# Minibinder variants against shikimate kinase

The target was shikimate kinase from Bacillota.

Target sequence: MSSIVLIGFMGAGKTTVGKELVKKGFELIDTDAYIEACEKMSISDIFVQKGEDYFRQAETKALKTLLVQDKQFVISCGGGMPLREENRKLLKKLGMVVYLRIQPETVLARLKGDTTRPLLKGDDSGERVRTLMKQREAHYLSGADFVLDVDQKTSGELAEEIFKEF

Starting binder: SVTLNPEEFKLFFKYAKYFLLIFRAKSSGEFEKMKEEVKKILGEEELKEMLKFFENPKHFDYFLEFLADFDDYDELFGIN

Backbone model:
Amino acid sequence: MSSIVLIGFMGAGKTTVGKELVKKGFELIDTDAYIEACEKMSISDIFVQKGEDYFRQAETKALKTLLVQDKQFVISCGGGMPLREENRKLLKKLGMVVYLRIQPETVLARLKGDTTRPLLKGDDSGERVRTLMKQREAHYLSGADFVLDVDQKTSGELAEEIFKEF
Amino acid sequence: SVTLNPEEFKLFFKYAKYFLLIFRAKSSGEFEKMKEEVKKILGEEELKEMLKFFENPKHFDYFLEFLADFDDYDELFGIN
């Protein structure tokens, strides 16, 4: 069965849009929660006790496990999942991959709100967020079947656009 | 991407959730409230060490990559 797969940067609304799609009859899988259930450990405990590389392998294992189930889901992916080519290939096998694309300005507004108060000496967090988003863009584009710009749209509107394309 | 040595890694996971509470404060009033809340939990010295840890650009970049990886970081750290 073909699923809907949601990818994108933090603040793009992957889980919120996923919840709107549940209202249309889909079952939602959040990949981070799925990994925690499979490992019977919190993500922070996985990182501390088993390491980051183990977690990245657990991400790939989760995709393979979902693929074998042959069920239709809405899959909300952790933002790091599309960064590896093996994962991008598995996501496309799972279904229609939707890149929820958010602008840096929107991310910054959602993350901090008022940017006039520096947290640390020489605070350049906005520029660092922009750089990270730029570094990830090619991976998200490469993994996507459909790109949806999320700025100034509600999660309900985004879910409608995805449903129509599906 | 940023790589942390084992000692940096331990400190990151010790401090990340407390730093997140302070990092995303929306006003100066909220910022001061969150610092006081974290101070009550960690103590004065550990609060200073945490802030110093994230003044290092390498550690701050890792923090941003971590946030970008995990959409539901509020639930991950038990933050409302």

Nothing here was measured in the laboratory; all structures and binding effects are computational predictions.

## 1. D69Y

Binder Asp69, in helix 4, formed salt bridges with target Arg56 and Arg136 and hydrogen bonds to the Gly79 and Gly80 backbone. The D69Y mutant ranked lower than the starting design. Tyrosine hydrogen-bonded to target Arg56 and Glu59 and lay against Phe55, but this probably could not replace a negative charge between two arginines.

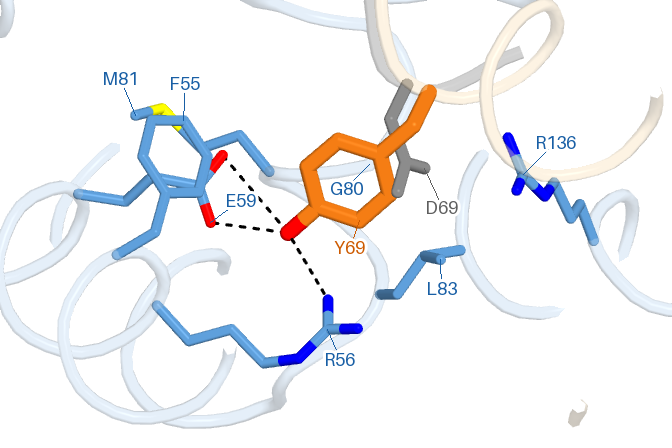
D69Y near target Phe55, Arg56, Glu59 and Arg136, with the old side chain gray, the new one orange and target residues blue. Only one of the repeated predictions is pictured each time, with dashes for its possible hydrogen bonds; the text counts only contacts that most of the models share.

## 2. S28T

Ser28, in binder helix 2, only grazed target Arg117. S28T was predicted to be neutral. Threonine made equally marginal contact, so its extra methyl group apparently had little to offer.

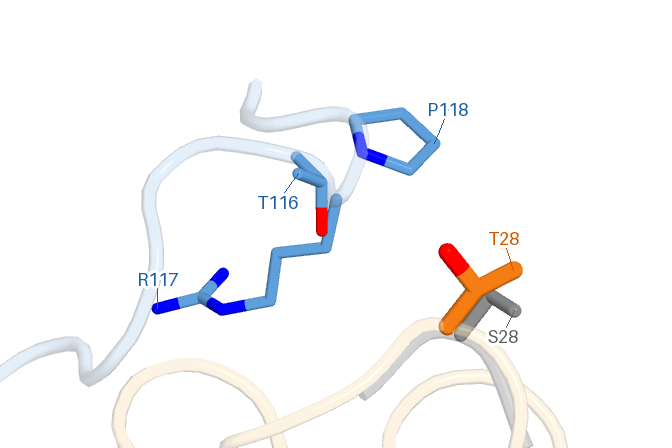
S28T beside target Thr116, Arg117 and Pro118.

## 3. S28A

S28A removed the hydroxyl from the same serine near target Arg117. The ranking hardly moved. Alanine had no lasting target contact, suggesting that this position contributed little.

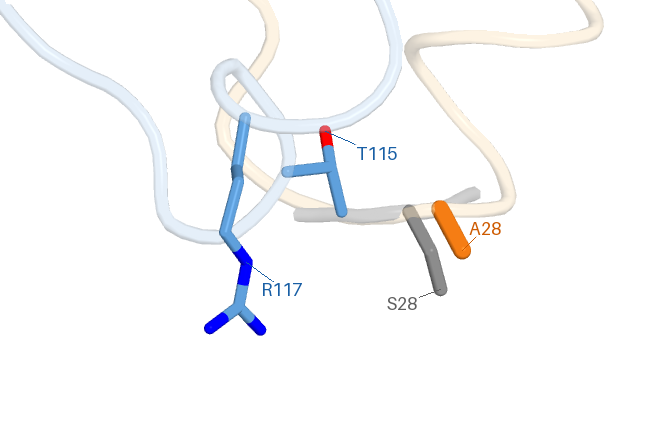
S28A with target Thr115 and Arg117.

## 4. D61Y

D61Y replaced the helix 4 aspartate that paired with target Arg128. Affinity was expected to stay about the same. Tyrosine rested against target Arg128 and Asp124 and hydrogen-bonded to the latter, perhaps offsetting the lost salt bridge.

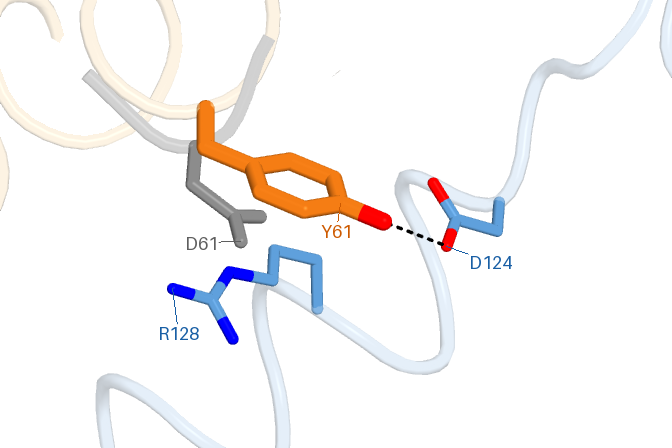
D61Y with target Asp124 and Arg128.

## 5. S28Q and F60H

This mutant combined S28Q with F60H in helix 4, where binder Phe60 leaned on target Ser125 and Arg128. It ranked level with the incumbent, still the starting design. Gln28 only brushed target Arg117, while His60 hydrogen-bonded to Ser125 and stayed against Arg128, plausibly an even trade.

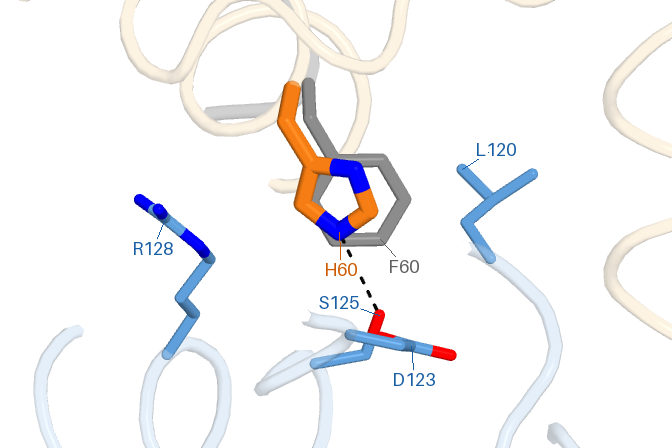
F60H near target Ser125 and Arg128.

## 6. L76I

Binder Leu76, in helix 5, lay against target Ile43. L76I was predicted to be beneficial, and this mutant became the incumbent. Isoleucine kept that contact, while binder Tyr62 gained packing with target Glu52, and binder Leu67 with target Leu111. The differently branched side chain may have let the binder seat more closely.

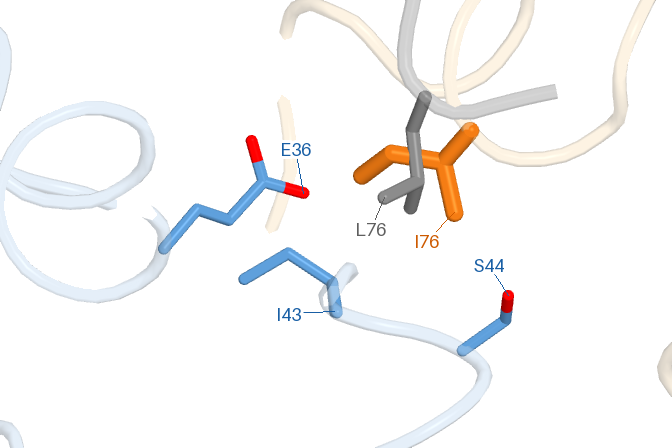
L76I beside target Glu36, Ile43 and Ser44.

## 7. E75K

E75K reversed the charge of a helix 5 residue that had no persistent target contact. The modelled interface improved, and the edit was carried forward with L76I. Lys75 formed a salt bridge with target Glu36; a positive charge likely suited this acidic neighbour better.

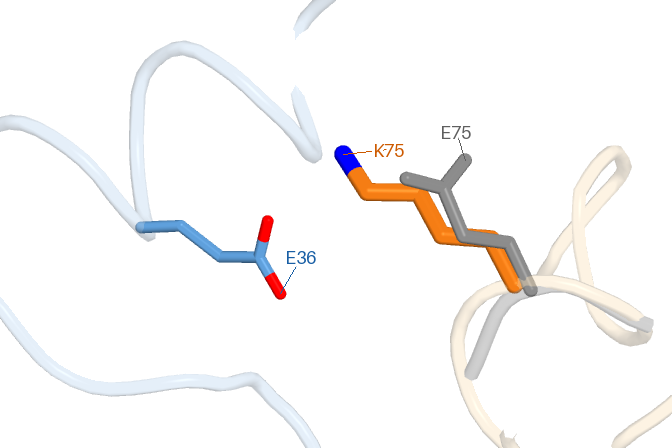
E75K with target Glu36.

## 8. T3K and A68N

T3K changed a loop threonine hydrogen-bonded to target Glu52, and A68N a helix 4 alanine touching target Phe9. Together they gave a far poorer predicted binder than the incumbent. Lys3 lost contact with the target, whereas Asn68 hydrogen-bonded to target Tyr140 and the Met10 and Gly79 backbone. Burying a larger, polar group may have been costly, as may losing the Glu52 bond, but neither edit was tested alone.

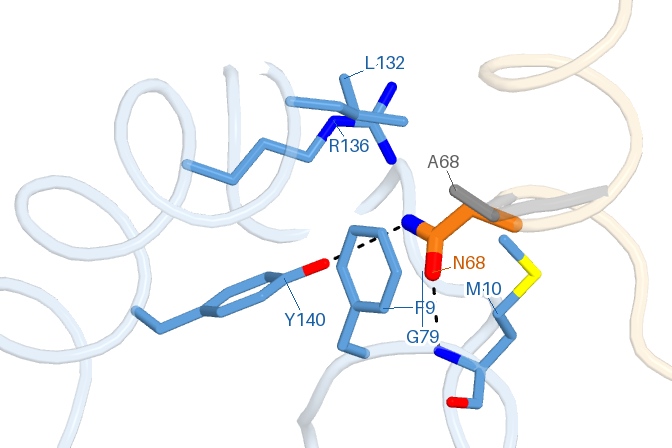
A68N among target Phe9, Met10, Gly79 and Tyr140.

## 9. F19Y and F60L

Binder Phe19, in helix 1, contacted target Leu119 and Leu120, while binder Phe60 met Leu120, Ser125 and Arg128. F19Y with F60L left the ranking essentially unchanged. Tyr19 retained only Leu120, and Leu60 only Arg128. New packing by binder Phe31 and Leu64 may have compensated.

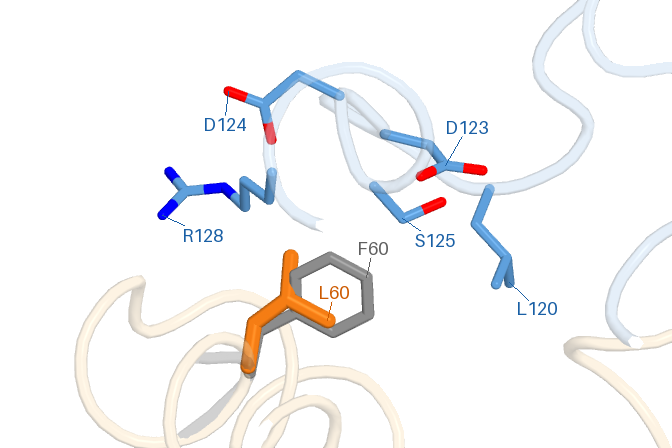
F60L near target Leu120, Ser125 and Arg128.

## 10. A25N

Ala25 sat in a binder loop, skimming target Gly113, Asp114 and Thr115. A25N was expected to reduce affinity. Asparagine found no stable partner on the target, and the contacts did not explain the decline.

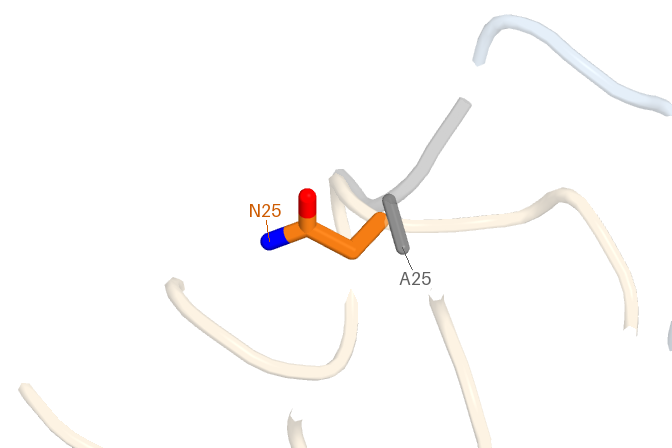
A25N, with no target residue close enough to be drawn.

## 11. Y73L

Y73L replaced a helix 5 tyrosine in faint contact with target Met10 and Leu111. The modelled interface deteriorated. Leucine made no regular target contact, and elsewhere the bond from binder Thr3 to target Glu52 and some packing were lost. The ring may have supported the interface indirectly.

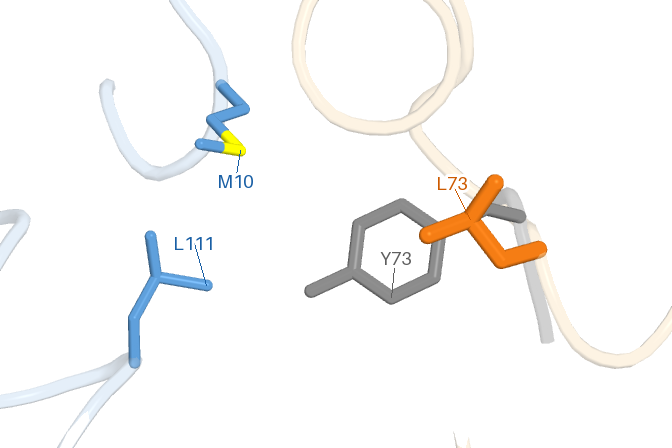
Y73L with target Met10 and Leu111.

## 12. L67F

Binder Leu67, in helix 4, nestled against target Met10 and Leu111. L67F was predicted to be strongly deleterious. Phenylalanine kept only Leu111, binder Asp71 picked up contacts with target Met10 and Gly11, and binder Ile76 lost target Ile43. The ring was probably too bulky and shifted the binder.

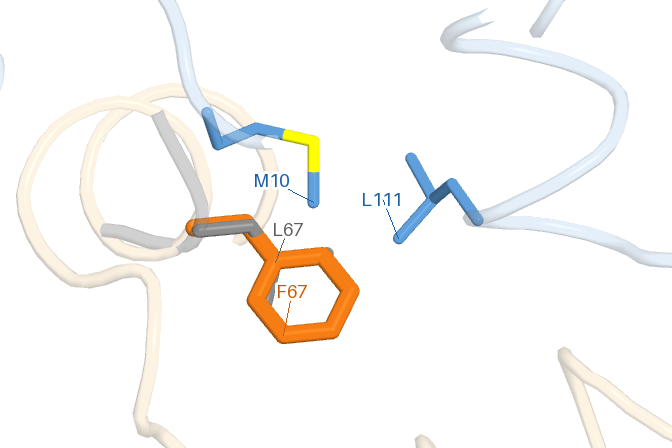
L67F beside target Met10 and Leu111.

## 13. F9M and F70H

F9M altered a helix 1 residue lying on target Phe47 and Val48; F70H altered a loop residue touching target Asp32, Ile43, Phe47 and Phe55. The double mutant ranked higher and became the incumbent. Met9 kept both partners, and His70 hydrogen-bonded to Asp32 while staying against Phe47 and Phe55. A polar ring plausibly suited that carboxylate better, although the credit could not be assigned to either edit alone.

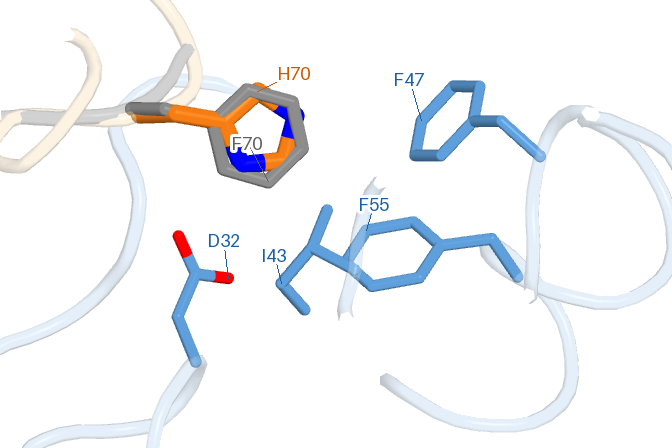
F70H among target Asp32, Ile43, Phe47 and Phe55.

## 14. K26G

In the incumbent, loop residue Lys26 touched target Gly113. No appreciable change in affinity was predicted for K26G. Glycine merely grazed target Lys112, suggesting that the binder's lysine was dispensable.

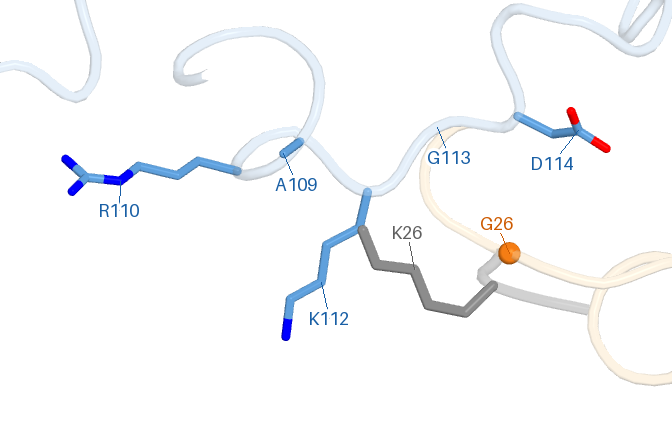
K26G near target Lys112 and Gly113.

## 15. Y73F

Y73F removed the hydroxyl from binder Tyr73, at the fringe of target Met10 and Leu111. The edit was predicted to be neutral, and the incumbent stayed. Phenylalanine made the same light contacts. Set beside Y73L, this suggested that the ring mattered more than the hydroxyl.

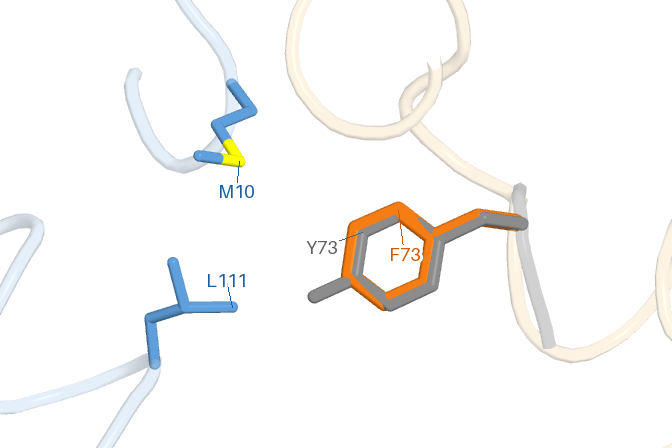
Y73F with target Met10 and Leu111.

## Final design and the target's preferences

The best design carried F9M, F70H, E75K and L76I. It ranked far higher than the start, and its interface was predicted with confidence.

Final binder: SVTLNPEEMKLFFKYAKYFLLIFRAKSSGEFEKMKEEVKKILGEEELKEMLKFFENPKHFDYFLEFLADHDDYDKIFGIN

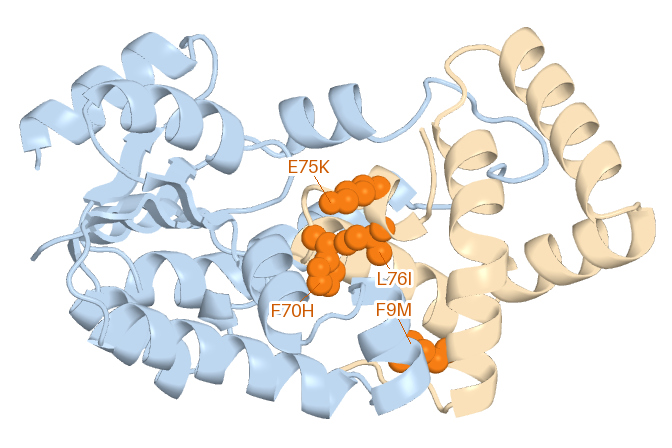
The final complex, with the target pale blue, the binder pale orange and side chains that differ from the start as orange spheres.

The predictions favored an interface centred on binder helix 4 and the following loop: aspartate at 69 for target Arg56 and Arg136, and leucine at 67 for target Met10 and Leu111. Alanine at 68 and histidine at 70, facing target Asp32, also appeared suitable, though the evidence came from paired edits. Helix 1 covered target Phe47 and Val48 with hydrophobic Met9 and Phe13. In helix 5, the preferred residues were an aromatic at 73, lysine at 75 opposite target Glu36, and isoleucine at 76 against target Ile43.

Binder positions 19, 26, 28, 60 and 61 tolerated the edits tried, without predicted gain. The models disfavored trading the charge at 69 for tyrosine, phenylalanine at 67, leucine at 73, asparagine at 25, and T3K combined with A68N.